The target is a RyR domain-containing protein from Adlercreutzia, possibly a single domain of it.

Target sequence: MLPFSYSCAAFTASEVECLAILEHRRWLRERQHAGWRYGVMKDVATKRSPYLVPWEELPDRAKEWNRSAVRSIPSLLASVNLAVVK

Starting minibinder: VSEAERPLAAILRQLSARGFSVLYVAGRGDDGRPVRQRLDARTADPSSVVFSRRLARALRRAFRELDRRR

Backbone model:
């Protein structure tokens, strides 16, 4: 528990979904700007990733990777006495 | 600003711009007393907000694992 008064909550399922989509789109733009393109298998040497697709085409397991990262943000901030508040 | 800080700044911007949550980052001052600080994602330069090296390391850890999978 943080020492400060705050209304801190884990993200709701709707918030997790929205933030996961936004993170994926950020990553797409960053990868494309760096010269990465779609490829059937990930290959750093040729800058290919099978996840360089729109969110709606992303496999469920890869969507969950994004959701999991988003869900971890509040607890990671809490570990250094910081909080997400609304 | 290093490349390692760009995903953090982008996340803070996304959180602020979408209106689902406003990050209110709380920490302690040199005297150990609580200090509250609001992150403003529209000016989001991680070096201009109160981020400890521990915070930056923790957030980079979460996204490093994600990047390894993608």
């Amino acid at each position: 528990m943080l020492p400060f008064s705050y209304s801190c909550a884990a993200f709701t399922a709707s918030e997790v979904e929205c933030l996961a989509i936004l993170e994926h789109r950020r990553w797409l733009r960053e990868r494309q700007h760096a010269g990465w393109r779609y490829g059937v298998m990930k290959d750093v040497a040729t800058k290919r990733s099978p996840y360089l697709v729109p969110w709606e085409e992303l496999p469920d397991r890869a969507k969950e990777w994004n959701r999991s990262a988003v869900r971890s943000i509040p607890s990671l901030l809490a570990s250094v006495n910081l909080a997400v508040v609304k | 600003v290093s490349e390692a800080e760009r995903p953090l700044a982008a996340i803070l911007r996304q959180l602020s711009a979408r209106g689902f949550s406003v990050l209110y980052v709380a920490g302690r001052g040199d005297d150990g007393r609580p200090v509250r600080q609001r992150l403003d994602a529209r000016t989001a330069d991680p070096s201009s907000v109160v981020f400890s090296r521990r915070l930056a390391r923790a957030l980079r850890r979460a996204f490093r694992e994600l990047d390894r999978r993608r």

All structures here are computed, so every effect on binding is a prediction rather than a measurement.

Is there any binding benefit from p.Arg70His, at the binder's last residue?

Prediction: None, it is an expected liability, and the starting design remains the reference, the best so far. Arg70 forms a salt bridge with target Glu23, lies against Trp27 and makes a backbone hydrogen bond to Ser49, despite the like charge of Arg26 nearby. With histidine, the binder cannot be placed reliably. The shorter, mostly neutral ring probably cannot replace arginine's reach and charge.

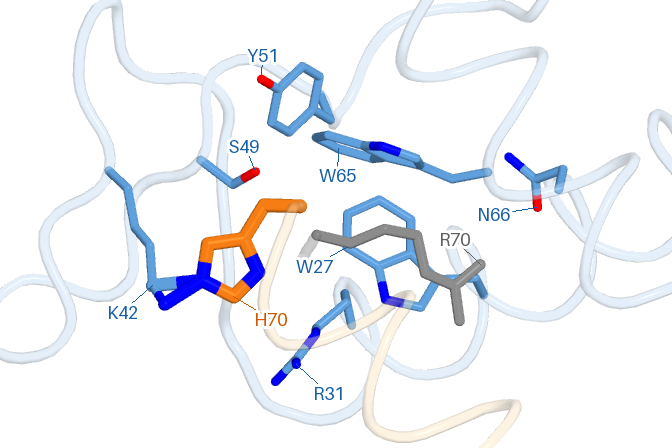
The p.Arg70His edit, with the old side chain gray, the new one orange and target residues blue, including Trp27, Ser49 and Trp65. Each close-up shows one of several predicted models, with close polar atoms joined by dashes; some don't hold up in repeat predictions, and the text doesn't count them.

Do p.Leu55Val and p.Leu59Trp, together in helix 2, make this a weaker binder?

Prediction: No, modelled binding is about unchanged, and the reference stays. Binder position 55 trades target Leu77 and Leu82 for Val80, while position 59 still meets Ile73. This nonpolar patch seems to tolerate reshaping, though the edits could offset each other.

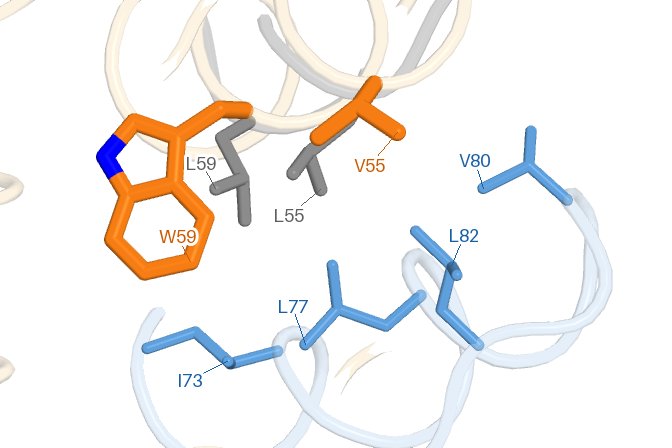
The p.Leu55Val and p.Leu59Trp edits beside target Ile73, Leu77, Val80 and Leu82.

In short, what is the expected effect of p.Arg18Ile, in helix 1?

Prediction: It is expected to enhance binding, and this design becomes the reference. Arg18 has no lasting partner, whereas Ile18 rests against target Glu15 and Leu19. Binder Gln14 also gains a hydrogen bond to target Glu23, while binder Phe20 and Val22 reach target Cys8 and Leu82, respectively. A compact hydrophobic side chain plausibly seats the helices together better.

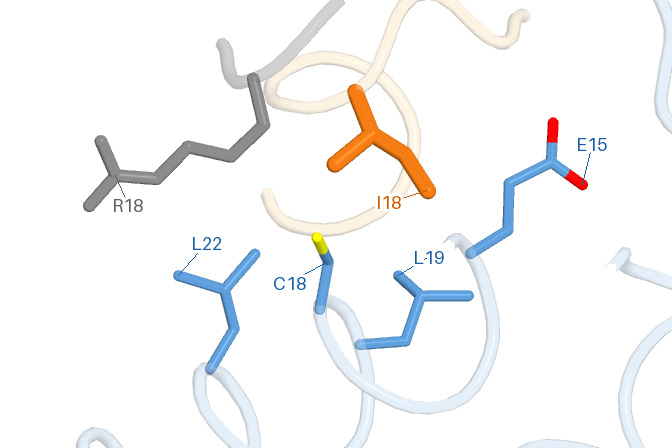
The p.Arg18Ile edit with target Glu15, Cys18, Leu19 and Leu22.

Are p.Gln14Arg in helix 1 and p.Tyr24Val in strand 1 a gain-of-affinity pair?

Prediction: No, they reduce computed affinity, and neither is kept. Arg14 still touches target Leu22 and replaces the hydrogen bond to Glu23 with a salt bridge, but sits near the positive Arg26. Val24 retains tyrosine's contact with target Leu82. Charge repulsion or the smaller side chain at 24 could be responsible; this step cannot separate them.

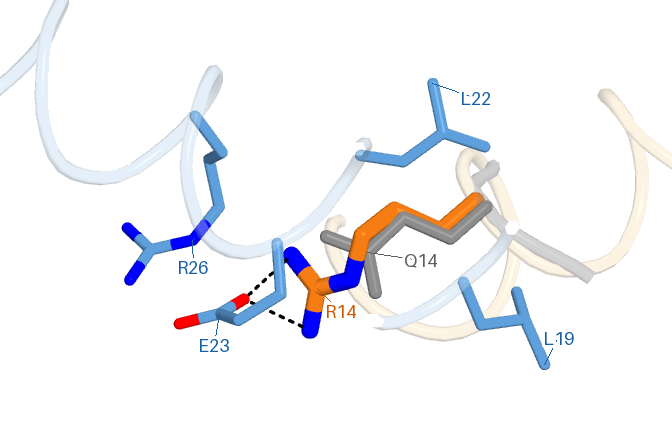
The p.Gln14Arg edit with target Leu19, Leu22, Glu23 and Arg26.

Would p.Ile18Thr likely compromise the binder's hold on the target?

Prediction: Yes, the modelled hold loosens, so Ile18 stays. Threonine keeps the contact with target Leu19 but loses Glu15, and binder Phe20 loses target Cys8 and Val85. Although branched like isoleucine, threonine is smaller and more polar, and probably covers this patch less well.

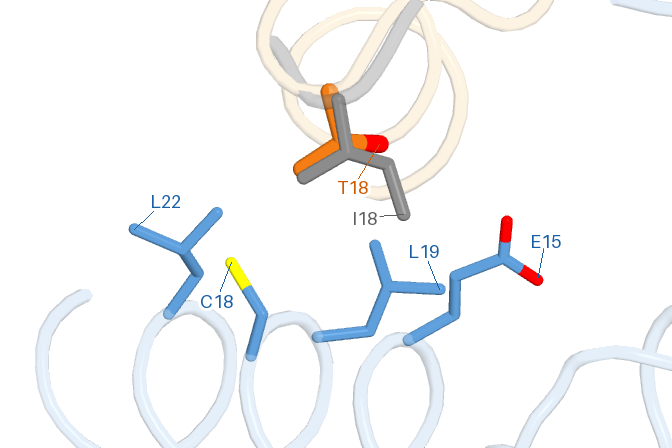
The p.Ile18Thr edit with target Glu15, Cys18, Leu19 and Leu22.

Can you tell whether p.Phe20Arg, in the loop before strand 1, loses or gains affinity relative to the reference?

Prediction: It loses predicted affinity and is dropped. Phe20 nestles among target Cys8, Phe11, Glu15, Val84, Val85 and Lys86, while arginine finds no stable contact. The binder shifts, and its Ser21 loses a backbone hydrogen bond with target Val85. The ring appears to anchor the binder in a largely nonpolar site that suits a charged group poorly.

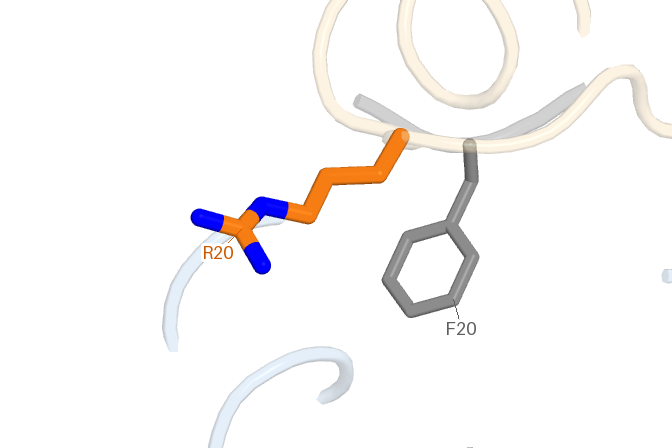
The p.Phe20Arg edit, with the old binder laid onto the new pose and no target residue near enough to draw.

Does any binding benefit come from p.Arg68Lys, near the end of helix 2?

Prediction: Neither benefit nor harm is expected, and the reference keeps Arg68. Either residue hydrogen-bonds through its backbone to target Lys42, which may explain why the swap matters little. Binder Asp67 adds a backbone bond to the same lysine without evident gain.

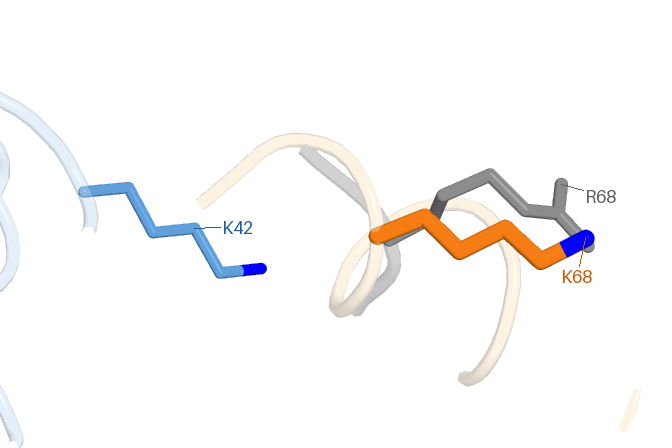
The p.Arg68Lys edit beside target Lys42.

Does p.Leu23Trp, in strand 1, weaken the binder?

Prediction: No, it strengthens modelled binding and joins the reference. Like leucine, tryptophan touches target Phe4 and Val85 and pairs its backbone with Ala83. Binder Ser21 gains a side-chain hydrogen bond to the target's Val85 backbone and binder Arg36 reaches target Met1, though binder Val25 loses its backbone pairing with target Asn81. The broad ring may cover the same surface more fully.

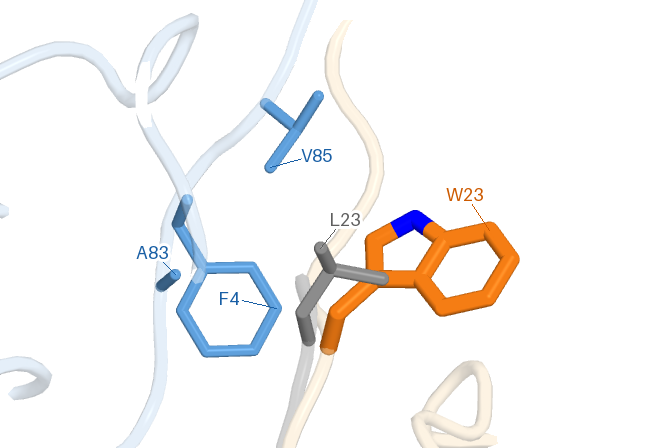
The p.Leu23Trp edit with target Phe4, Ala83 and Val85.

Briefly, what should we expect from p.Gly19Phe, in the loop after helix 1?

Prediction: It is expected to diminish binding greatly, so Gly19 stays. Glycine only grazes target Val85 and Lys86, whereas phenylalanine meets Glu15 and Cys18. The binder moves, and its Gln14, Ile18 and Phe20 lose their respective contacts with target Glu23, Glu15 and Cys8. The turn may need glycine's small size or backbone freedom.

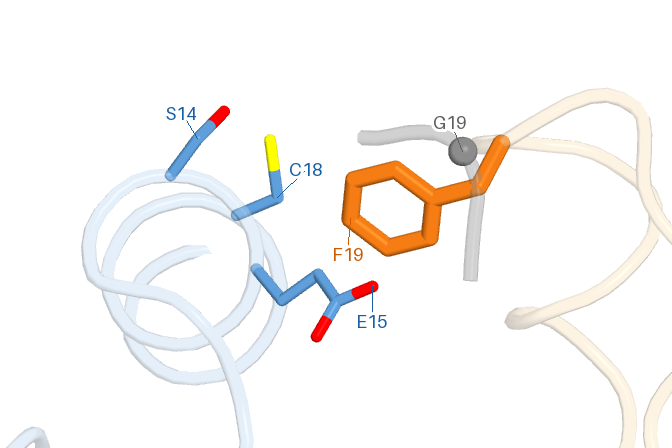
The p.Gly19Phe edit near target Ser14, Glu15 and Cys18, with the old binder laid onto the new pose.

Is p.Ser21Leu, in strand 1, a gain-of-affinity edit?

Prediction: No, computed affinity falls, and Ser21 is retained. Backbone pairing with target Val85 survives, but leucine lacks the hydroxyl that also bonds to that residue's backbone. This loss is a likely cause, although binder Arg36 also parts from target Met1 and Pro3.

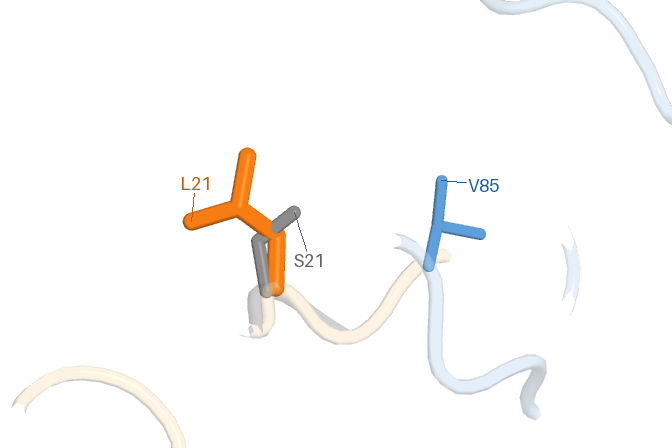
The p.Ser21Leu edit beside target Val85.

Would p.Ile18His be likely to loosen the binder's hold?

Prediction: Yes, the predicted hold is far weaker, and the reference stands. Histidine touches target Cys18, Leu19 and Leu22 but gives up isoleucine's contact with Glu15. Binder Gln14, Leu15 and Phe20 lose target Glu23, Leu19 and Cys8, respectively. A polar ring seems to fit here only at its neighbours' expense.

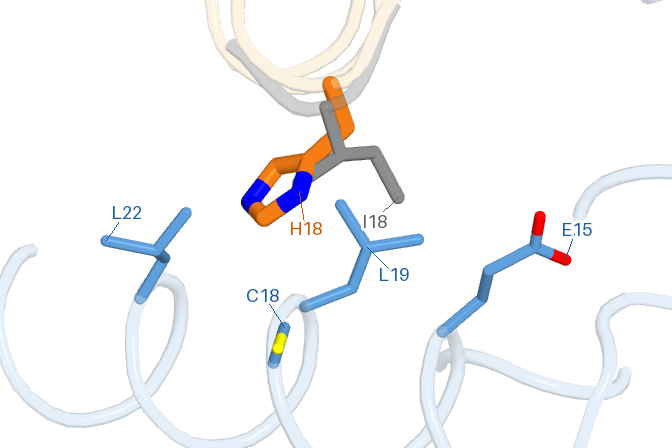
The p.Ile18His edit with target Glu15, Cys18, Leu19 and Leu22.

Would you say that p.Val22Trp in strand 1, combined with p.Arg70Ser, loses or gains affinity?

Prediction: The pair loses a great deal of computed affinity and is discarded. No dependable bound arrangement emerges, so the new contacts are unknown. Tryptophan may crowd the spot where Val22 meets target Leu77 and Leu82, and serine cannot reproduce Arg70's salt bridge with target Glu23. Either edit, or both, could be responsible.

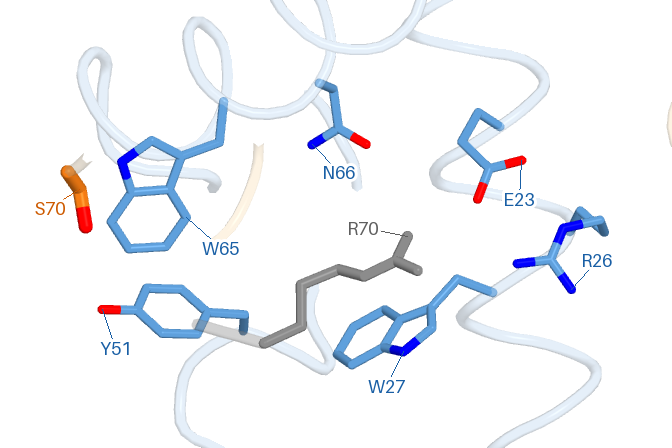
The p.Arg70Ser edit, with the variant laid onto the earlier design's pose, near target Glu23, Arg26, Trp27 and Trp65.

Is there a binding benefit from p.Leu59Met, in helix 2?

Prediction: No benefit and no harm are expected, so Leu59 remains. Leucine leans on target Leu76, which methionine only brushes. Binder Ile18 gains a backbone hydrogen bond to target Lys86, while binder Arg36 and Arg54 lose target Met1 and Val80. Position 59 seems tolerant of different hydrophobic shapes.

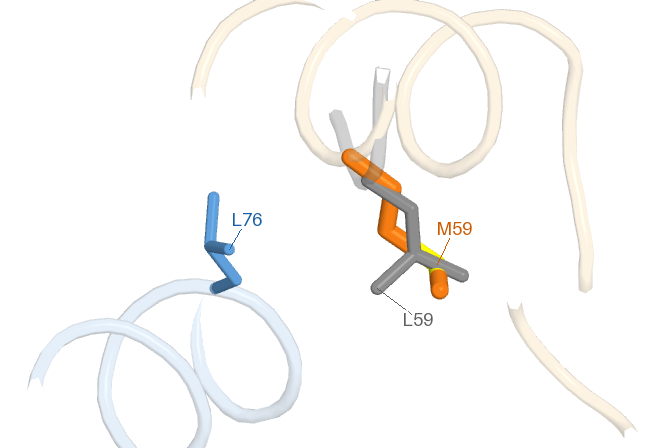
The p.Leu59Met edit beside target Leu76.

Do p.Leu15Trp in helix 1 and p.Val22Lys in strand 1 make a weaker binder?

Prediction: Yes, it is modelled as much weaker, and neither edit is kept. Trp15 adds target Ile73 and Val84 to leucine's partners, Phe11 and Leu19, but Lys22 abandons target Leu77 and Leu82. The binder shifts, and its Gln14 loses the hydrogen bond to target Glu23. Excess bulk at 15 and a charge facing leucines at 22 are both plausible causes.

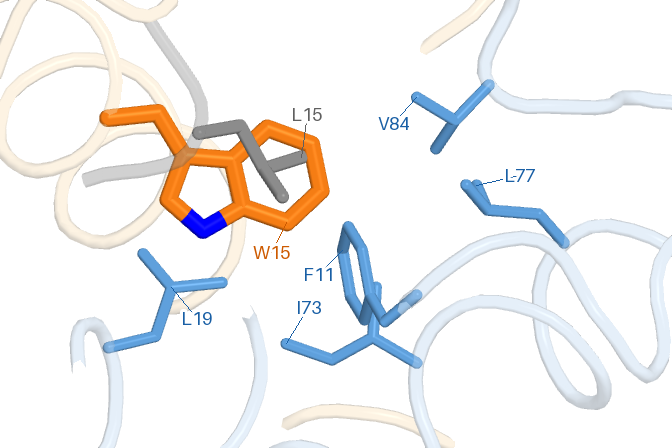
The p.Leu15Trp edit among target Phe11, Leu19, Ile73, Leu77 and Val84.

What is the expected effect of p.Pro7Tyr in helix 1 with p.Phe63Lys in helix 2?

Prediction: They are expected to enhance binding, and both enter the reference. Pro7 makes no consistent contact at this stage, whereas Tyr7 lies against target Arg26, as binder Ala10 now does. Lys63 exchanges phenylalanine's contacts with target Glu23 and Ile73 for a salt bridge with Glu30. These gains apparently outweigh the like charges of binder Lys63 near target Arg26 and binder Glu3 near target Glu30. Neither edit can be credited alone.

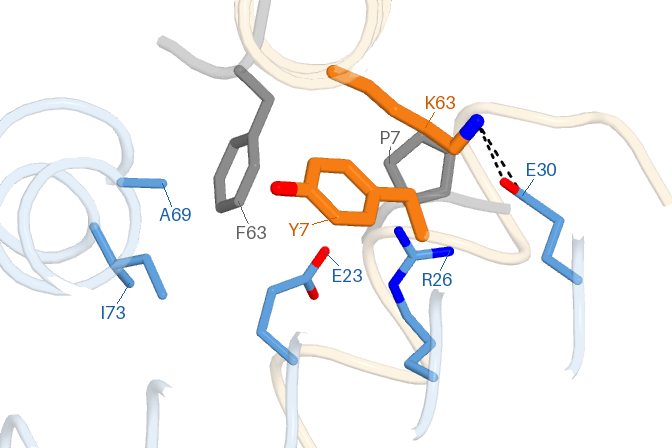
The p.Pro7Tyr and p.Phe63Lys edits with target Glu23, Arg26, Glu30, Ala69 and Ile73.

Is p.Trp23Leu, which returns leucine to strand 1, a gain-of-affinity edit?

Prediction: No, it reduces predicted affinity, and Trp23 stays. Leucine keeps target Val85 and the backbone pairing with Ala83, but here loses Phe4. Binder Ser21 also loses the side-chain hydrogen bond that arrived with tryptophan, suggesting that the larger ring helps position the strand.

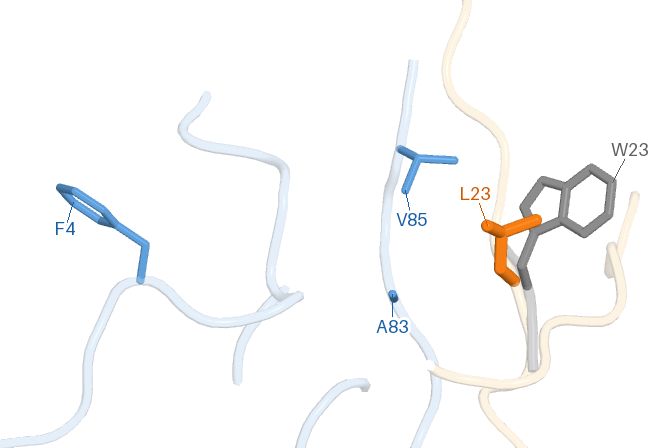
The p.Trp23Leu edit with target Phe4, Ala83 and Val85.

The best design overall carries p.Pro7Tyr, p.Arg18Ile, p.Leu23Trp and p.Phe63Lys. It is predicted to bind far better than the start, and its interface is modelled with confidence.

Final sequence: VSEAERYLAAILRQLSAIGFSVWYVAGRGDDGRPVRQRLDARTADPSSVVFSRRLARALRRAKRELDRRR

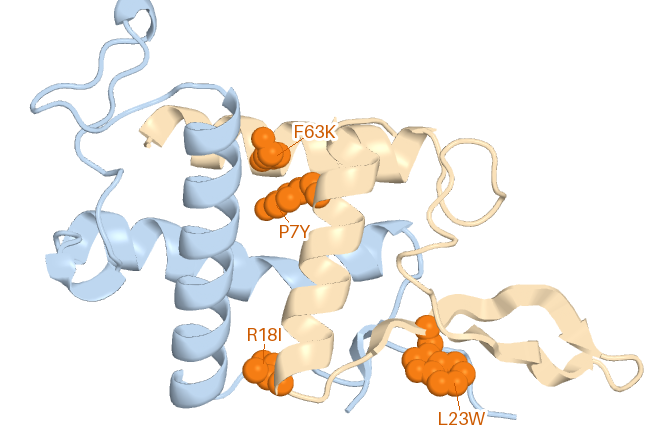
The final complex, with the target pale blue, the binder pale orange and side chains that differ from the start as orange spheres.

What, then, does this target want from a binder? The predictions favor well-fitted hydrophobic side chains: isoleucine at 18 against target Glu15 and Leu19, phenylalanine at 20 beside target Phe11 and Val84, and tryptophan at 23 over target Phe4 and Val85. They also favor glycine at 19 and serine at 21, leading into a strand that pairs with the target's backbone at Ala83 and Val85.

At the target's charged patch, they favor arginine at 70 reaching Glu23 and, as a pair, tyrosine at 7 against Arg26 with lysine at 63 facing Glu30. Binder positions 55, 59 and 68 appear tolerant of the edits tried.

The predictions argue against polar residues at 18, bulk at 19, arginine at 20, and losing the hydroxyl at 21 or the arginine at 70. Keeping binder Gln14, Leu15, Val22 and Tyr24 also looks prudent, though that evidence comes only from paired edits.